Biochemist: The target is a FERM domain-containing protein from Bacillus, with this sequence: MIPMLEYKDILNQTLEVELILGSMYFTIKDEYRRYVHCVFSRNRAREFMRILSNREMAELLDQGGDLLRIRPLNDGYFGIEIESKGMDKGFAIDKQQAQELSNWFQRVHKL

The starting minibinder is: MERYRVRLRNESVSDDAIEDGTIAQLPDGSFAFESDDGNVTFVHVRMINKIDDLIRFLQKYDIVLEAERLN

In silico complex, binder last:
């Protein structure tokens, strides 16, 4: 069974996180079924989780040239923005969702 | 069955683990990687239903390092 995380926001967008051969695969799908994605190695995914944990602002470029931006927002939320395929899409997760994502990552990678 | 011989990064095992094996498209359209050690891992990428597109995607993200089509 391959684990996946899926979140929905108030705009009916979906954030999906899963593994492809151990690499972390992020996808944001909007209400019109358009997608952006990025893929991070295990080491890059650790960096992403550290940034979330420390509530930092950062930009992470994957090897495919796709960009993930993360920034803290009001009320404990985090903004995740992915730029790929000439589009960019943002998704906000709350503090509990960020913790769940971190816990999921540690579980699937035994960190 | 459409198949590629591949060398790839399989980080389910450990950081930067490199494996040799075969990616095949199964009759139901899904993809599987079988390592030379005999372990099988299913591979899924949204919106990809052709093996050539899968290999290109995995090469883009430096997951597949070498690939050769077998058929």
């Amino acid at each position: 069974m391959i684990p996946m995380l899926e979140y929905k926001d108030i705009l009916n967008q979906t954030l999906e996180v899963e593994l492809i051969l151990g690499s972390m695969y992020f996808t944001i799908k909007d209400e019109y079924r358009r997608y952006v994605h990025c893929v991070f190695s295990r080491n890059r995914a650790r960096e992403f989780m550290r940034i979330l944990s420390n509530r930092e602002m950062a930009e992470l470029l994957d090897q495919g040239g796709d960009l993930l931006r993360i920034r803290p927002l009001n009320d404990g939320y985090f903004g995740i923005e992915i730029e790929s395929k000439g589009m960019d899409k943002g998704f906000a997760i709350d503090k509990q969702q960020a913790q769940e994502l971190s816990n999921w990552f540690q579980r699937v990678h035994k960190l | 069955m459409e198949r590629y011989r591949v060398r790839l990064r399989n980080e389910s095992v450990s950081d930067d683990a490199i494996e040799d094996g075969t990616i095949a498209q199964l009759p139901d359209g899904s993809f599987a990687f079988e390592s030379d050690d005999g372990n099988v891992t299913f591979v899924h990428v949204r919106m990809i239903n052709k093996i050539d597109d899968l290999i290109r995607f995995l090469q883009k993200y430096d997951i597949v390092l070498e690939a050769e089509r077998l058929n």

All structures and binding outcomes here are computational estimates, not measurements.

What does V13D+V45F do to the binder?

Structural biologist: This mutant is predicted to bind far worse than the start, our reference. Both positions are in loops: Val45 rests against target Ile20 and Tyr25, while Val13 only grazes target Arg42. The mutant cannot be placed reliably on the target. Phenylalanine may be too bulky, but either substitution could be responsible.

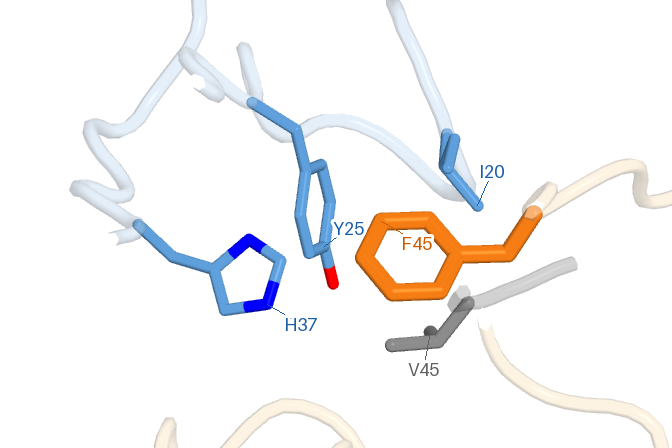
V45F beside target Ile20, Tyr25 and His37, with the old side chain gray, the new one orange and target residues blue. Each close-up shows one of several predicted models, with close polar atoms joined by dashes; the discussion ignores those that don't recur across predictions.

Biochemist: What about L8F, in the first strand?

Structural biologist: The modelled interface deteriorates. Binder Leu8 lies against target Leu21, whereas the mutant has no dependable bound arrangement. Both side chains are hydrophobic, so the ring's size or shape is the likely problem.

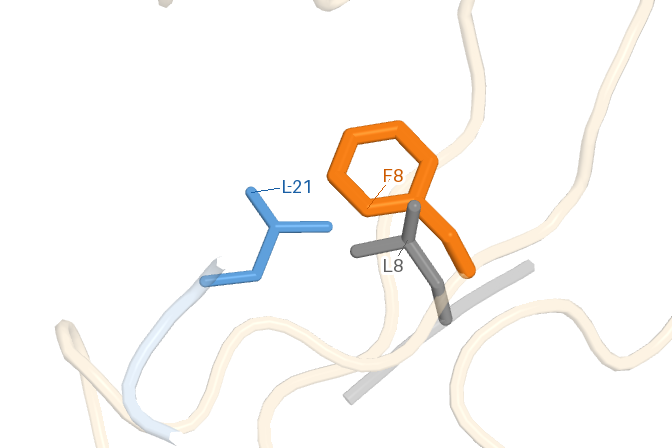
L8F next to target Leu21.

Biochemist: And reversing a loop charge with R46D?

Structural biologist: Predicted binding is about the same, so the reference stays. Binder Arg46 forms salt bridges with target Glu16 and Glu18, hydrogen-bonds to Thr27 and contacts Tyr35. Aspartate sits near the like charge of target Glu16 but pairs with Lys29, which may compensate.

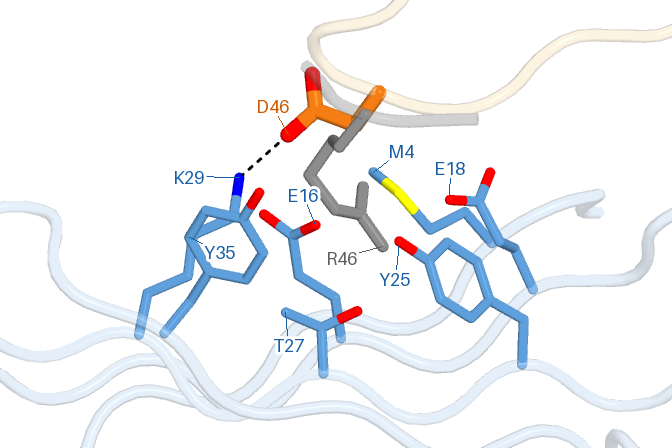
R46D among target Glu16, Glu18, Thr27, Lys29 and Tyr35.

Biochemist: How does D16S fare?

Structural biologist: The modelled interface is essentially unchanged, and the substitution is not kept. Neither aspartate nor serine makes lasting contact with the target from this loop position, which probably explains the indifference.

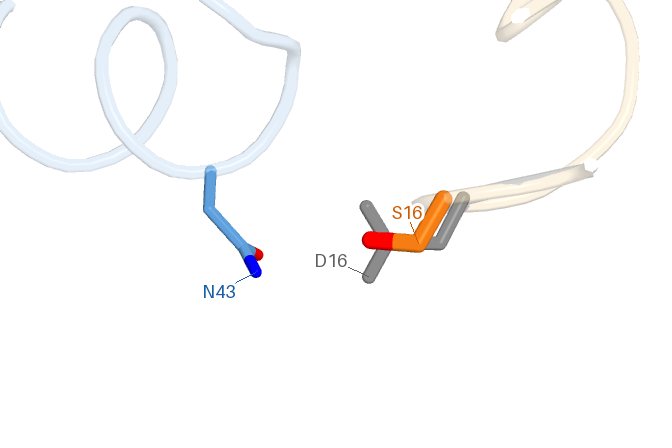
D16S with target Asn43.

Biochemist: What happens next door with D15W?

Structural biologist: It is expected to bind about as well, leaving the reference in place. Binder Asp15 forms salt bridges with target Arg42 and Arg46. Tryptophan gives these up and leans on target Asn43, while binder Glu11 gains a hydrogen bond to target Ser41. The exchanges may balance out.

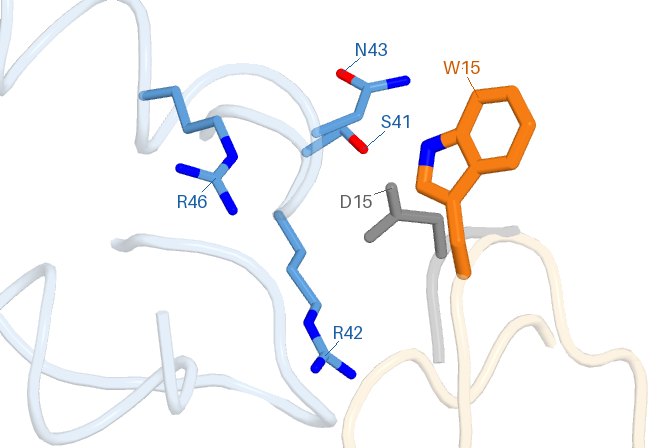
D15W near target Ser41, Arg42, Asn43 and Arg46.

Biochemist: And D15E+F42P?

Structural biologist: That mutant is predicted to bind better and becomes the reference. The longer Glu15 keeps the salt bridge to target Arg46 and trades Arg42 for packing and a hydrogen bond with Asn43. In the binder's fourth strand, Phe42 only brushes target Ile2, and proline has no persistent partner. Glutamate's reach may suit the target helix, but the two contributions cannot be separated.

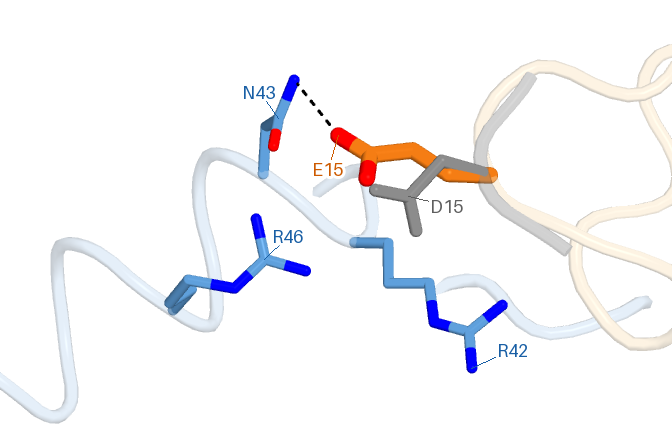
D15E alongside target Arg42, Asn43 and Arg46.

Biochemist: What does D62G do on that background?

Structural biologist: The modelled interface improves greatly, making this the new reference. Binder Asp62, in a loop, lies against target Gln63, which glycine hardly reaches. Elsewhere, binder Ile63 gains contact with target Ile20, and target Tyr25 meets binder Arg46 instead of Phe57. Glycine's flexibility may let the loop settle, or removing a charge near target Asp62 and Asp66 may help.

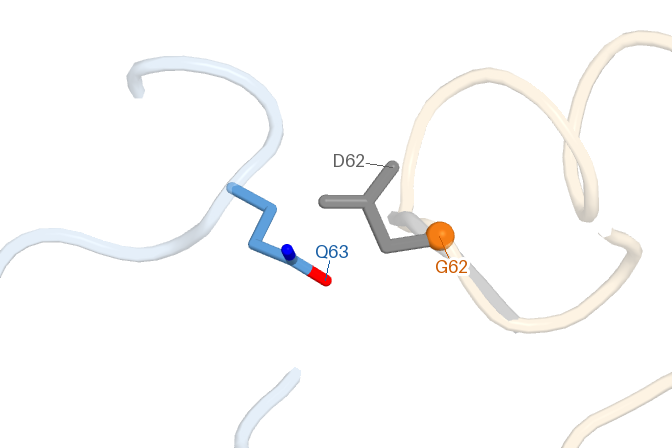
D62G beside target Gln63.

Biochemist: How about two loop substitutions, H44P+I63L?

Structural biologist: This is expected to be a far weaker binder. Histidine and proline at 44 both merely skim the target. Binder Ile63 touches target Ile20 and Leu21, but leucine retains only Ile20, and binder Leu8, Phe33 and Thr41 also lose Leu21. The hydrophobic cluster seems to loosen, whether through leucine's different branching, proline's backbone restriction or both.

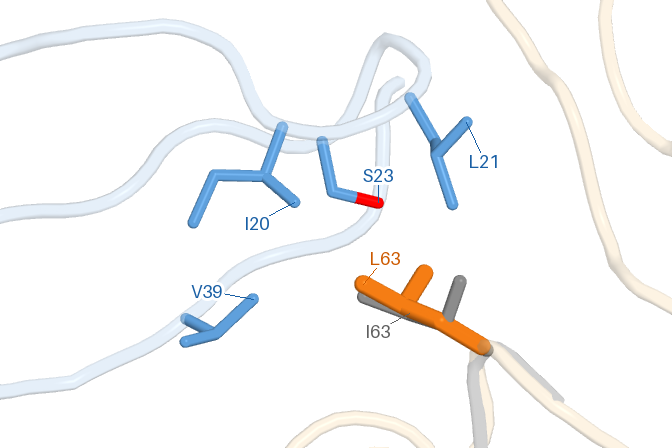
I63L among target Ile20, Leu21, Ser23 and Val39.

Biochemist: What comes of Y61H+G62H?

Structural biologist: The modelled interface deteriorates sharply. Tyr61, in the binder's helix, hydrogen-bonds to target His37 and Asp66 and nestles against Val39, Asp62 and Gly64. Histidine keeps several partners and adds polar contacts, but loses His37. Binder His62 scarcely meets target Gln63, and the contacts gained with D62G disappear. Losing either the tyrosine's reach or the glycine's freedom could contribute.

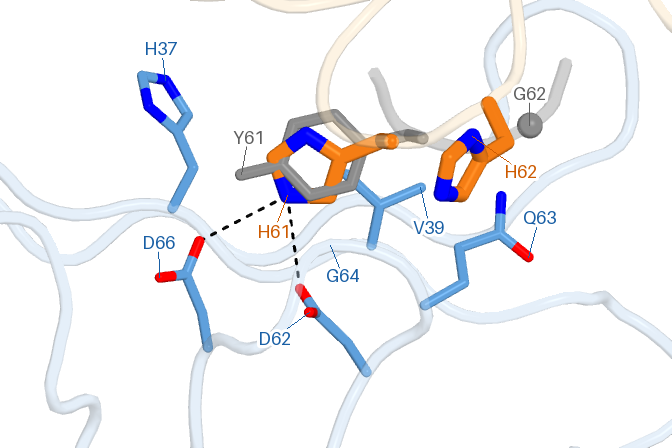
Y61H+G62H with target His37, Val39, Asp62, Gln63, Gly64 and Asp66.

Biochemist: And T41V+K60S?

Structural biologist: It is predicted to bind much worse. Thr41, in the binder's fourth strand, sits against target Leu21, and helical Lys60 against target Gly64. Both replacements make only glancing contact. Reduced packing is a plausible cause, as is losing a positive charge near an acidic patch, but neither substitution appears alone.

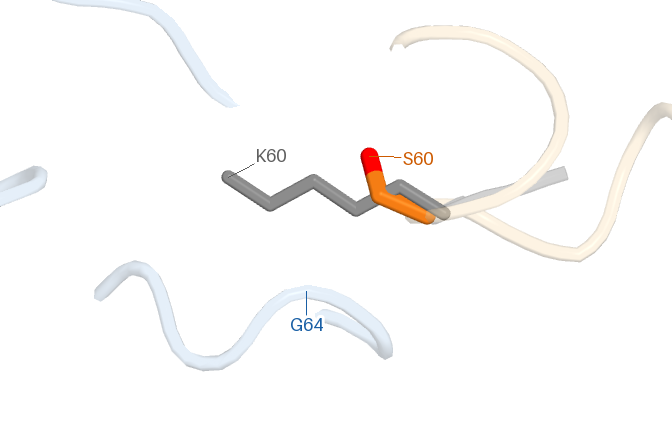
K60S next to target Gly64.

Biochemist: What does R46S give?

Structural biologist: A weaker binder is expected. In this reference, binder Arg46 pairs with target Glu16 and lies against Tyr25 and Tyr35, although close to the positive Lys29. Serine hardly reaches that surface. Since aspartate is tolerated in the starting design, this mixed-charge patch may reward a salt bridge of either polarity.

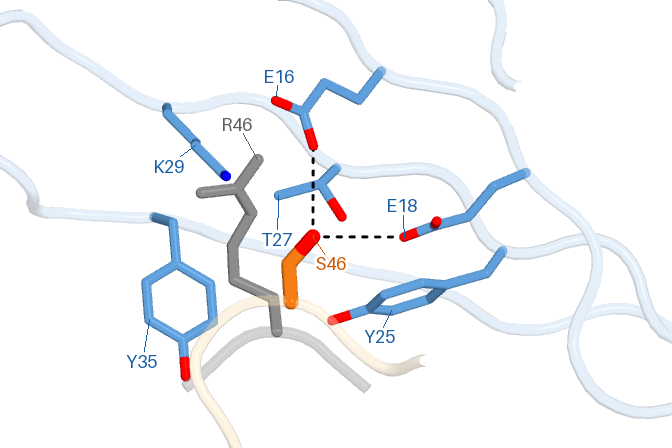
R46S among target Glu16, Glu18, Tyr25, Lys29 and Tyr35.

Biochemist: How does L8V compare?

Structural biologist: The modelled interface improves, and this mutant becomes the reference. Valine still touches target Leu21, now joined by binder Asn10, while binder Ile63 gains target Ser23. In exchange, binder Val45 loses target Ile20 and Tyr25, and binder Phe57 loses Ile20. Taken with L8F, this suggests that a compact side chain lets neighbours close around Leu21.

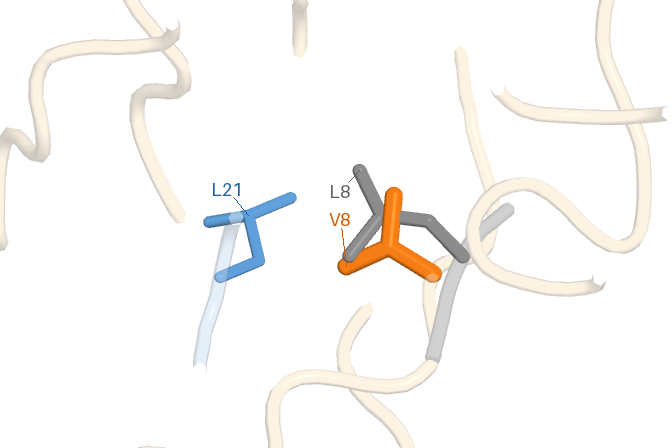
L8V beside target Leu21.

Biochemist: What about Y61T?

Structural biologist: That mutant is predicted to bind worse. Threonine retains only target Val39, giving up tyrosine's hydrogen bonds to His37 and Asp66 and its contacts with Asp62 and Gly64. It also has a hydroxyl, but is presumably too short to span the patch.

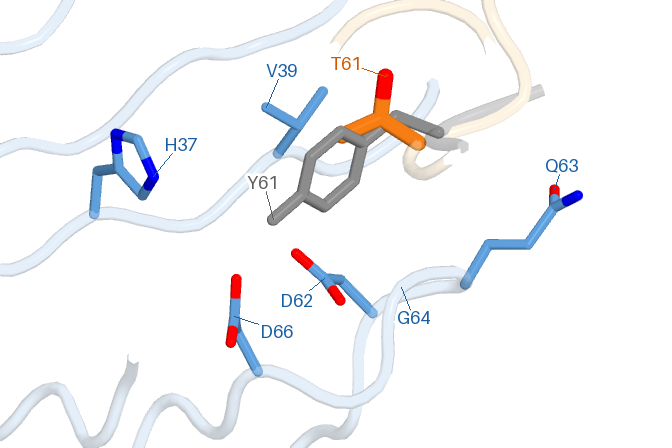
Y61T with target His37, Val39, Asp62, Gly64 and Asp66.

Biochemist: And T22I, in the second strand?

Structural biologist: Expected binding hardly changes, so the reference stands. Neither threonine nor isoleucine engages the target consistently, so the added hydrophobic surface apparently has no partner there.

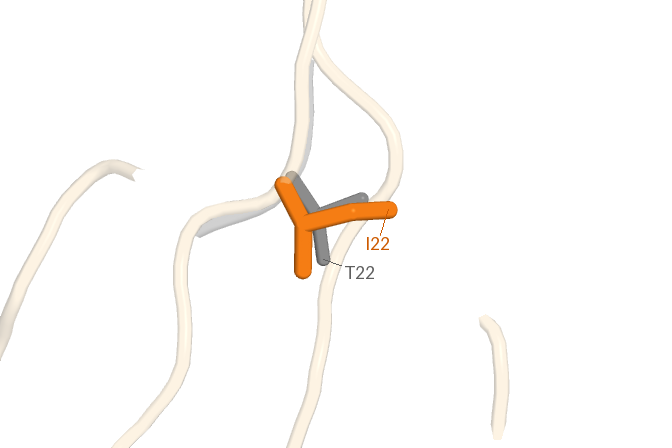
T22I, with no target residue close enough to be drawn.

Biochemist: What is the effect of E15P?

Structural biologist: The modelled interface holds about level, and Glu15 stays. Proline gives up the salt bridge to target Arg46 and rests against Arg42, while binder Glu11 and Phe57 gain contacts with target Ser41 and His37, respectively. As with tryptophan, a negative charge here seems dispensable.

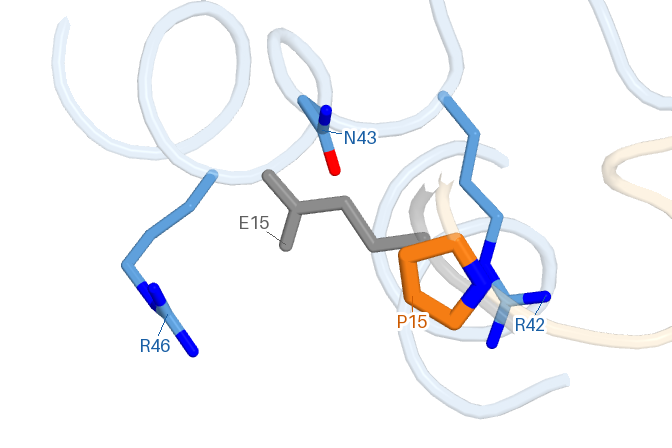
E15P near target Arg42, Asn43 and Arg46.

Biochemist: How does E11R+F57W fare?

Structural biologist: It is predicted to bind far worse. In the reference, the loop residue Glu11 makes a backbone-to-backbone hydrogen bond with target Leu21, contacts Gly22 and hydrogen-bonds with Arg42. Phe57, in the binder's helix, touches target Val39. No trustworthy placement emerges for the mutant. Arginine might repel target Arg42, or tryptophan might crowd the interface, but the cause is unresolved.

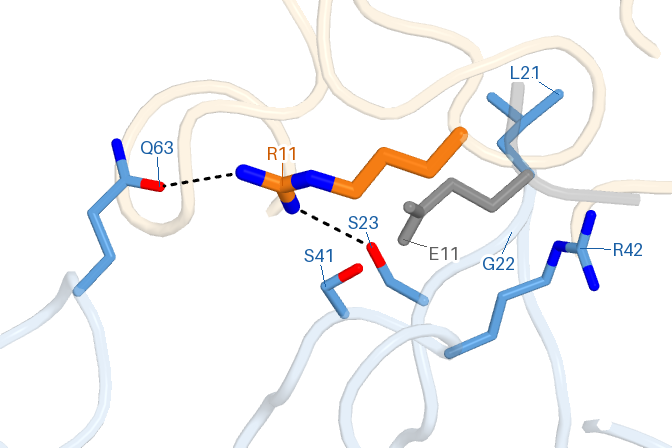
E11R among target Leu21, Gly22, Ser23, Ser41 and Arg42.

Biochemist: Which design ranks highest overall?

Structural biologist: The one carrying L8V+D15E+F42P+D62G, which has a confidently modelled interface and is predicted to bind far better than the start. Its sequence is: MERYRVRVRNESVSEDAIEDGTIAQLPDGSFAFESDDGNVTPVHVRMINKIDDLIRFLQKYGIVLEAERLN

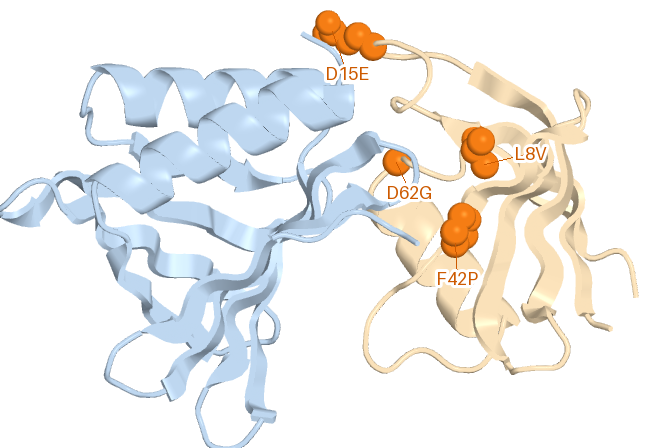
The whole final complex, with the target pale blue, the binder pale orange and side chains that differ from the start as orange spheres.

Biochemist: So what does this target want from a binder?

Structural biologist: The predictions favor a snug, largely hydrophobic cluster around target Leu21, formed by binder Val8, Asn10, Phe33, Thr41, Val43 and Ile63, with a compact side chain at 8. Beside it, binder Glu11 ties into the target backbone at Leu21 and Arg42. They also favor tyrosine at binder position 61, reaching target His37 and Asp66, followed by glycine at 62. Binder position 46 appears to suit a charged side chain that can pair with target Glu16, Glu18 or Lys29, whereas binder positions 15, 16 and 22 tolerate the replacements examined.

They argue against phenylalanine at binder position 8, serine at 46 and threonine at 61. Larger aromatics at 45 or 57, charge reversal at 11, aspartate at 13, proline at 44, histidines at 61 and 62, a shortened Lys60 and even conservative changes at 41 or 63 also deserve caution, although that evidence comes only from paired substitutions.